# Editing a minibinder against a Helicobacter DUF4325 protein

The target is a DUF4325 domain-containing protein from Helicobacter.

Target sequence: MLNVAEIIGKNIGVTTEDGEKLHNKIKETYKEGQKIEVSFDKVMVISHFLNVAIGKLYFEFPETSWDSLDKDIVYRGLSEDDDSLLKKEVIETAKFQSKNPNKAEEIQRKVLRRK

Starting binder: SKEELKRKLKKLKKELKKADREEILEIVDELKDIKDEIIDSKFLDKKEKEKFKREFRRIMKMIDAFAEIDEEALRILAIALVKLMMFFLN

Modelled complex:
């Protein structure tokens, strides 16, 4: 079981840096066909964190792996609102953008303009 | 103007890095005023305004939860508000 608060050292999932910590831990642990639990107990999150930590998986793994990512990674401890954010927005958006590179490029272009 | 807001946000971000708890809360109140200016402007279309409002509210809920307990969490969240606004103004 992966404990998010322990992995990021905080009770808030906000920053890119902390999102990358969780992302890397999931990738290190993930093995197709083996369920892993990711616990958000005592952690509040925003969409940016979830996009970096979890959404990014759907860009890095091929579409043939998406069903396994959906089934084998079990998210615990999210509030109803945060669970809905993850499943209905973060993951859905990542899947859509991974299939539609022009849209992903548009979003990245907005981020680069901030620099 | 949009550029005036961006400059103000950059200045507030710098102040947040060294602010104490009371100063952070004062800056958060100022950020609420800037949020209202962005919402009342024509900088964003209807869909962008709805997404901006939703994300701003999520961060504010977290600020309310941590305001009296953890100054570093409060600083991180206040900086996230600035970054959110800069993103939507760009």
């Amino acid at each position: 079981m992966l404990n998010v608060a322990e992995i990021i050292g905080k009770n808030i999932g906000v920053t890119t840096e902390d999102g990358e910590k969780l992302h890397n831990k999931i990738k290190e642990t993930y093995k197709e066909g083996q369920k892993i639990e990711v616990s958000f107990d005592k952690v509040m999150v925003i969409s940016h964190f979830l996009n970096v930590a979890i959404g990014k998986l759907y860009f890095e793994f091929p579409e043939t792996s998406w069903d396994s990512l959906d089934k084998d990674i079990v998210y615990r401890g999210l509030s109803e609102d945060d669970d809905s954010l993850l499943k209905k927005e973060v993951i859905e958006t990542a899947k859509f953008q991974s299939k539609n590179p022009n849209k992903a490029e548009e979003i990245q272009r907005k981020v680069l303009r901030r620099k | 103007s949009k550029e005036e807001l961006k400059r103000k946000l950059k200045k507030l971000k710098k102040e947040l890095k060294k602010a104490d708890r009371e100063e952070i809360l004062e800056i958060v109140d100022e950020l609420k005023d800037i949020k209202d200016e962005i919402i009342d402007s024509k900088f964003l279309d209807k869909k962008e305004k709805e997404k901006f409002k939703r994300e701003f509210r999520r961060i504010m809920k977290m600020i309310d939860a941590f305001a009296e307990i953890d100054e570093e969490a409060l600083r991180i969240l206040a900086i996230a508000l600035v970054k959110l606004m800069m993103f939507f103004l760009n």

Every structure and effect on binding described here comes from computation rather than measurement.

## The binder's helices and the target's D81–L85 stretch

Round 1 makes two edits to the binder, R58->Q and L77->V. R58, on helix 3, forms a salt bridge with target D82 and rests against target L85, while L77, on helix 4, meets target I12. Predicted binding is reduced, and the model cannot place the binder reliably. Losing the charge pair is a plausible cause, though the shorter valine may also matter.

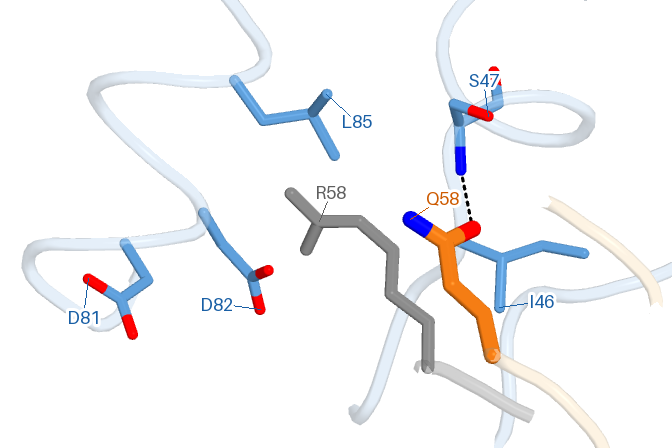
R58->Q near target D81, D82 and L85, with the old side chain gray, the new one orange and the target's residues blue. The close-ups each come from a single predicted structure, whose polar contacts are dashed; the description keeps to bonds found in a majority of the models.

Round 2 tries K35->H on helix 2, where the lysine has no lasting contact with the target. Predicted binding is essentially unchanged, and the edit is not kept. Histidine also stays clear of the target. Elsewhere, binder N90 leaves target R114 at no apparent cost.

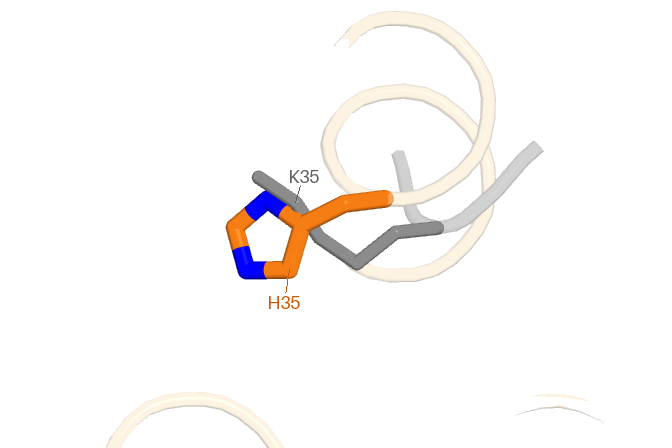
K35->H, with no target residue near enough to draw.

In round 3, A73->K replaces a helix 4 alanine that grazes target I12. The edit is computed to be unfavorable. No dependable complex emerges, perhaps because a long, charged side chain fits poorly beside that hydrophobic residue.

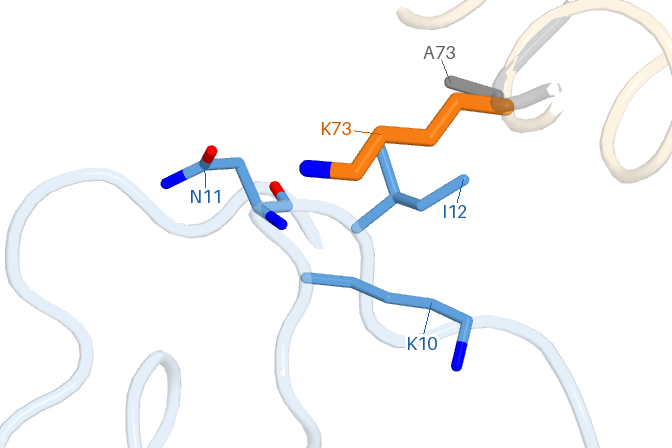
A73->K, overlaid on the earlier design's pose, with target K10, N11 and I12.

Round 4 combines A65->P and K83->R. A65 lightly brushes target M44, and K83 has no steady partner. By the model, this variant is less likely to bind, and its placement is uncertain. Proline lacks a backbone hydrogen-bond donor and could distort helix 3, but the two edits are not separated.

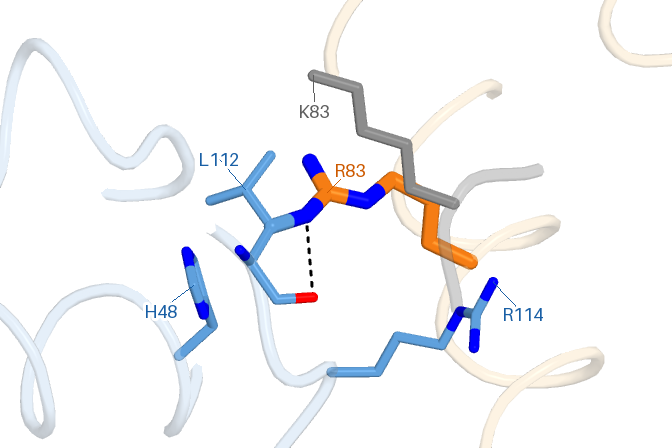
K83->R with target H48, L112 and R114.

Round 5, still working from the starting binder, makes K61->R and I69->T. K61 forms a salt bridge with target D81, while I69 sits in a loop without regular target contact. Predicted binding is improved, and both edits enter the best design so far. R61 keeps the bridge, T69 gains no partner, and binder N90 loses target R114. These contacts do not explain the gain.

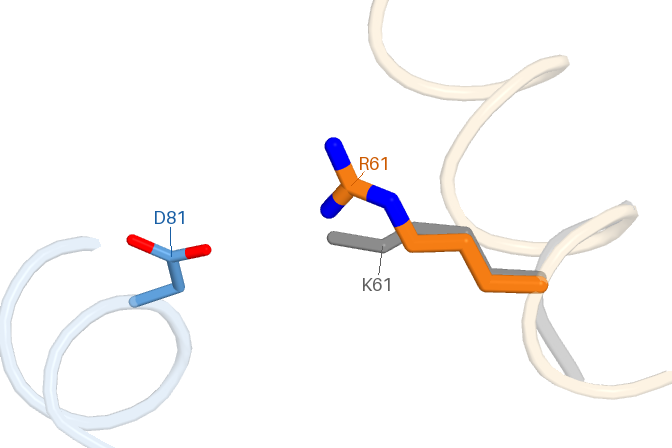
K61->R beside target D81.

## Around the target's I12 and M44 loops

Round 6 tests I76->V, at a helix 4 isoleucine lying against target K10, I12 and V14. The model finds the variant less likely to bind. Valine retains I12 and V14 but misses K10, while binder I59 picks up contact with target I46. Being one carbon smaller, valine probably covers this loop less completely.

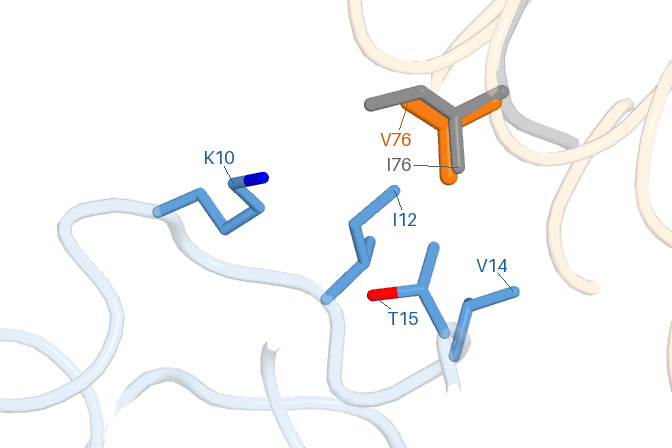
I76->V among target K10, I12, V14 and T15.

Round 7 pairs M62->L with A73->L. M62 nestles among target I12, M44, V45 and I46, and A73 just reaches I12. Predicted binding is sharply reduced, with no trustworthy arrangement of the chains. Both new residues are hydrophobic, so shape or crowding is the likely problem, at either site or both.

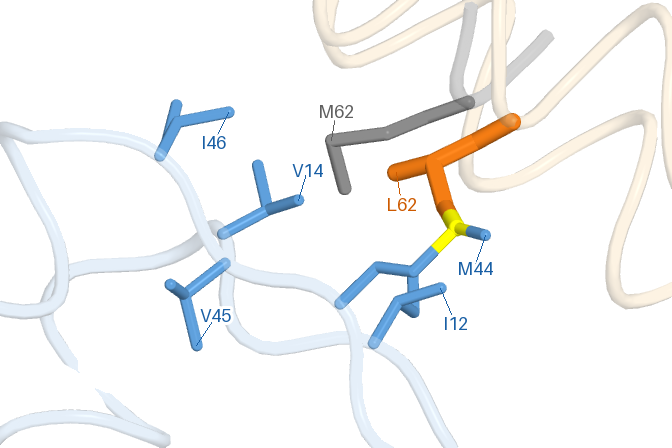
M62->L with target I12, M44, V45 and I46.

In round 8, R54->Y replaces a helix 3 arginine that forms a salt bridge with target E89. The change is computed to be unfavorable. Tyrosine only skims target L85, and binder K51 takes over the pairing with E89. Binder R58 gains a hydrogen bond to the backbone of target V45 but leaves target I46 and L85. The new contacts apparently do not make up for the old.

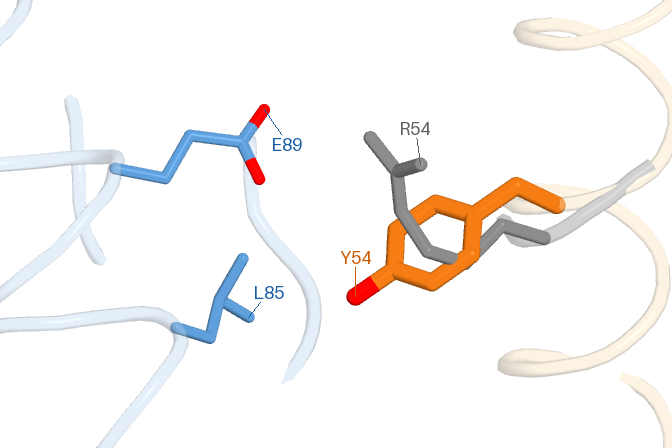
R54->Y near target L85 and E89.

Round 9 makes E55->R together with M62->L. E55 hydrogen-bonds to target S47, and M62 spans the target's I12 and M44 loops. This design is far less likely to bind, by the model, which settles on no clear complex. Arginine cannot accept a hydrogen bond as glutamate does. Leucine at 62 is also suspect, having now appeared in two large losses, though never alone.

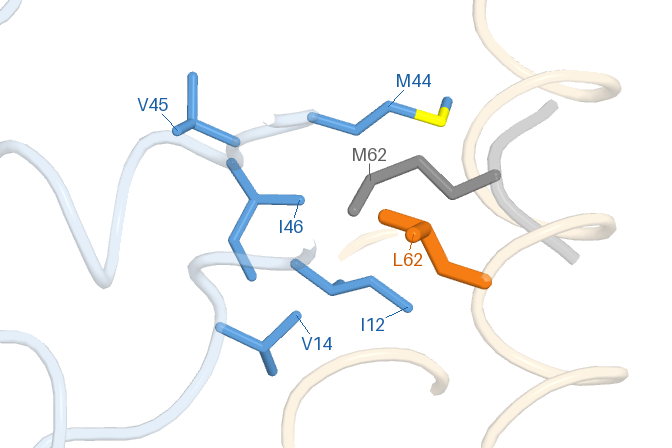
M62->L beside target I12, V14 and M44 through I46.

## Helix 4 and target V14

Round 10 introduces A80->V and L84->I, whose original side chains make glancing contact with target V14 and R114, respectively. The pair is computed to be strongly unfavorable, and the binder's position becomes uncertain. Both replacements branch close to the backbone, which may crowd neighbours or weaken the helix.

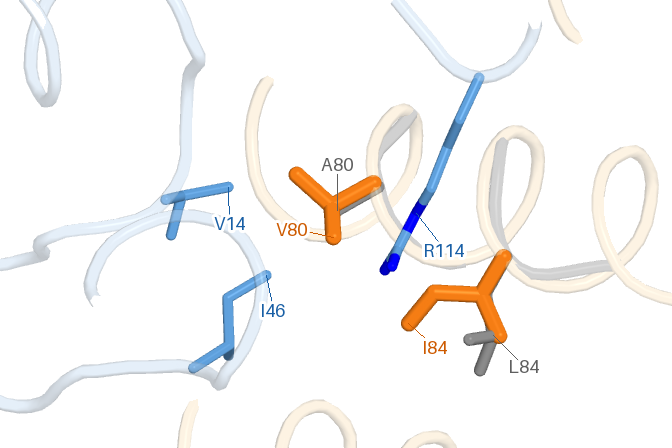
A80->V and L84->I, overlaid on the earlier design's pose, with target V14, I46 and R114.

Round 11 tries I76->M, returning to the isoleucine that covers target K10, I12 and V14. Predicted binding is greatly reduced, leaving no reliable contacts to inspect. Since both smaller valine and longer, flexible methionine fall short, the site seems to need isoleucine's shape as well as its hydrophobicity.

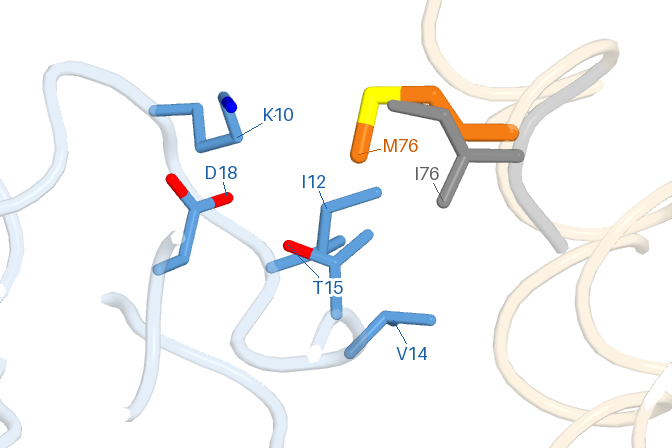
I76->M with target K10, I12, V14, T15 and D18.

Round 12 isolates A80->V, at the alanine that brushes target V14. By the model, the binder is much less likely to bind, and it again lacks a convincing placement. This edit is thus enough for a large loss without L84->I. A faint contact may mark a tight space where only a small residue fits.

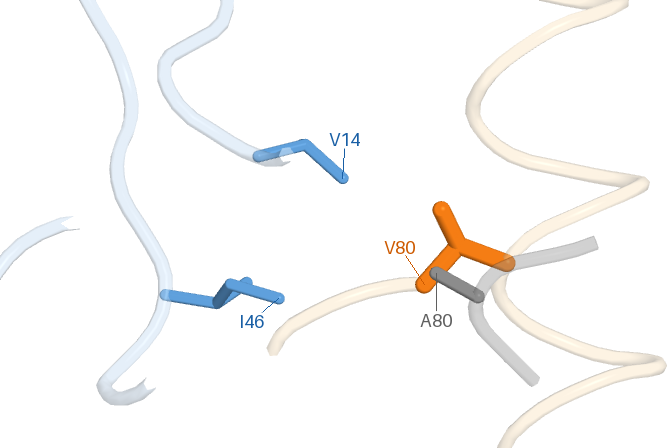
A80->V near target V14 and I46.

## Polar contacts along helix 3

Round 13 combines E55->D and R58->F. E55 hydrogen-bonds to target S47, while R58 pairs with target D82 and lies along target I46 and L85. Predicted binding is steeply reduced, and no credible complex results. Aspartate may be too short for the hydrogen bond, and phenylalanine cannot form the salt bridge, so either could be responsible.

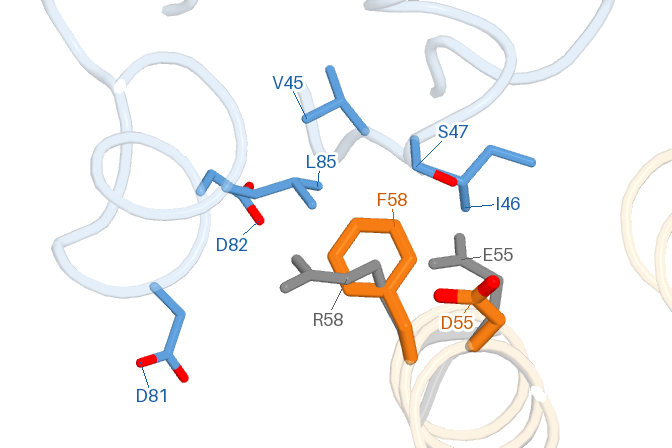
R58->F and E55->D, overlaid on the earlier design's pose, with target I46, S47, D82 and L85.

Round 14 makes E55->K and K83->N. In the best design so far, E55 hydrogen-bonds to target S47, and K83 to the backbone of target K115. Together the edits are computed to be unfavorable. The binder shifts, leaving K55 without a steady partner and N83 against target R114. Binder I76 adds target T15 and H48, binder R58 trades target I46 and L85 for the V45 backbone, and binder R61 loses its bridge to target D81. Disturbed anchoring of helix 3 may outweigh the gains.

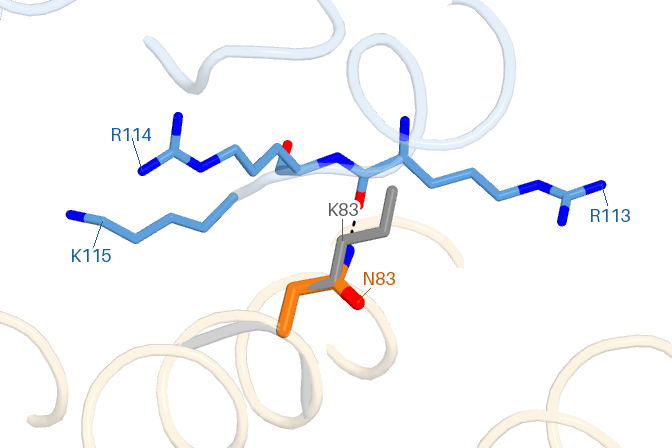
K83->N near target R113, R114 and K115, with the old binder overlaid on the new pose.

Round 15 changes only the glutamate bonded to target S47, with E55->T. The model makes this variant far less likely to bind and cannot position it with confidence. Threonine can hydrogen-bond, but it is short, uncharged and less suited to helices. Every replacement at 55 has accompanied a loss, suggesting that glutamate's reach and acceptor oxygens both matter.

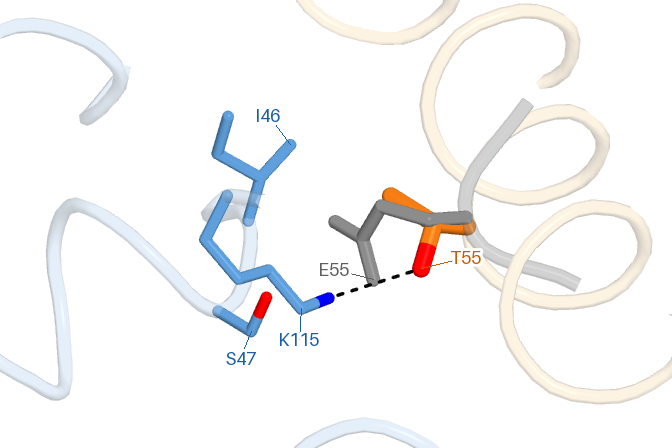
E55->T with target I46, S47 and K115.

Round 16 applies R61->K and N90->S. R61 bridges to target D81, and the terminal N90 grazes target R113. Predicted binding stays about level, so neither edit is carried forward. S90 still grazes R113, while K61 loses the bridge and merely brushes target M44. The D81 bridge therefore looks dispensable, at least in this combination.

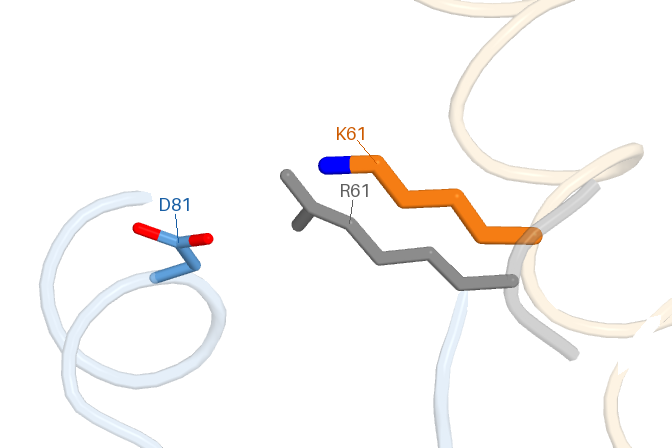
R61->K beside target D81.

## Hydrophobic contacts around target I12

Round 17 brings M62->I and F87->I. M62 contacts target I12, M44, V45 and I46, and F87, on helix 4, leans on target K110. The pair is computed to be favorable, and both edits join the best design so far. The binder shifts, with I62 against target M44 and I87 against target K115. Binder I59 and A65 now settle onto target I46 and M44, respectively. A more compact residue at 62 may let its neighbours approach, but neither edit can be credited alone.

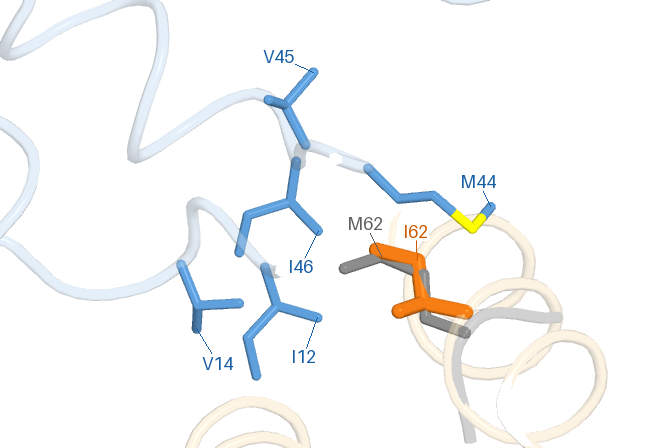
M62->I among target I12, V14, M44, V45 and I46.

Round 18 makes L77->A, at a leucine now touching target I12 and V14. Predicted binding is improved, and the edit is kept. Alanine has no persistent target contact, but binder I62 now reaches target I12. Removing bulk from helix 4 plausibly lets helix 3 fit this loop more closely.

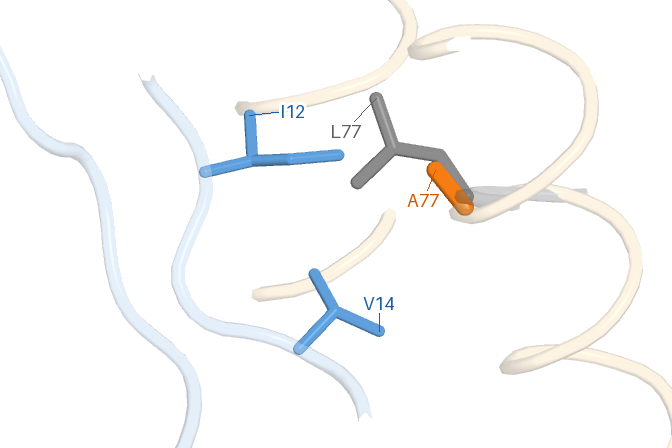
L77->A near target I12 and V14.

## The whole interface

The best design overall comes from round 18 and carries K61->R, M62->I, I69->T, L77->A and F87->I. By the model, it is far more likely to bind than the starting binder, and its interface is predicted with confidence.

Final binder: SKEELKRKLKKLKKELKKADREEILEIVDELKDIKDEIIDSKFLDKKEKEKFKREFRRIMRIIDAFAETDEEALRIAAIALVKLMMIFLN

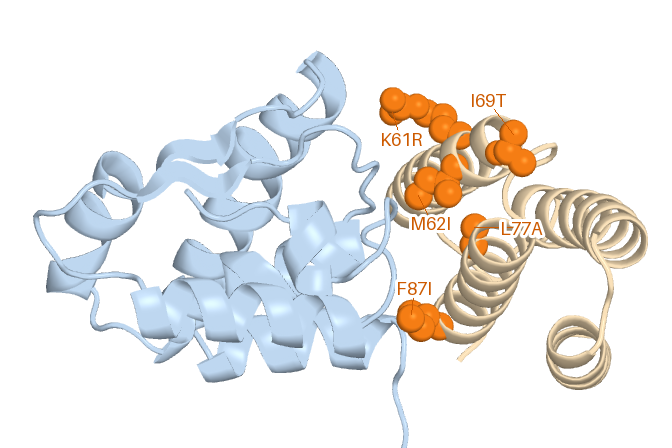
The final complex, with the target pale blue, the binder pale orange and the side chains that differ from the start as orange spheres.

The predictions favor a closely fitted hydrophobic surface on helices 3 and 4, facing two target loops. Binder I76 covers target K10, I12 and V14, with binder F66 on target N11 and I12. Binder I62 links target I12 and M44, and binder I59 meets target I46. F66 and I59 are never edited, so their importance is inferred from contacts alone. Around these residues, alanine is favored at binder positions 73, 77 and 80, and is retained at 65.

Among polar residues, the predictions most clearly favor glutamate at binder position 55, hydrogen-bonded to target S47 despite the like charge of nearby target E89. They also support keeping binder R54 and, less directly, R58, although neither retains its salt bridge in the final model, where R58 rests on target L85. Binder R61 pairs with target D81, but lysine appears tolerable there.

The changes to avoid, by the model, are replacing binder E55, reshaping I76, and adding bulk at 73 or 80. Leucine at 62 and proline at 65 also deserve caution, though the evidence against them comes only from paired edits.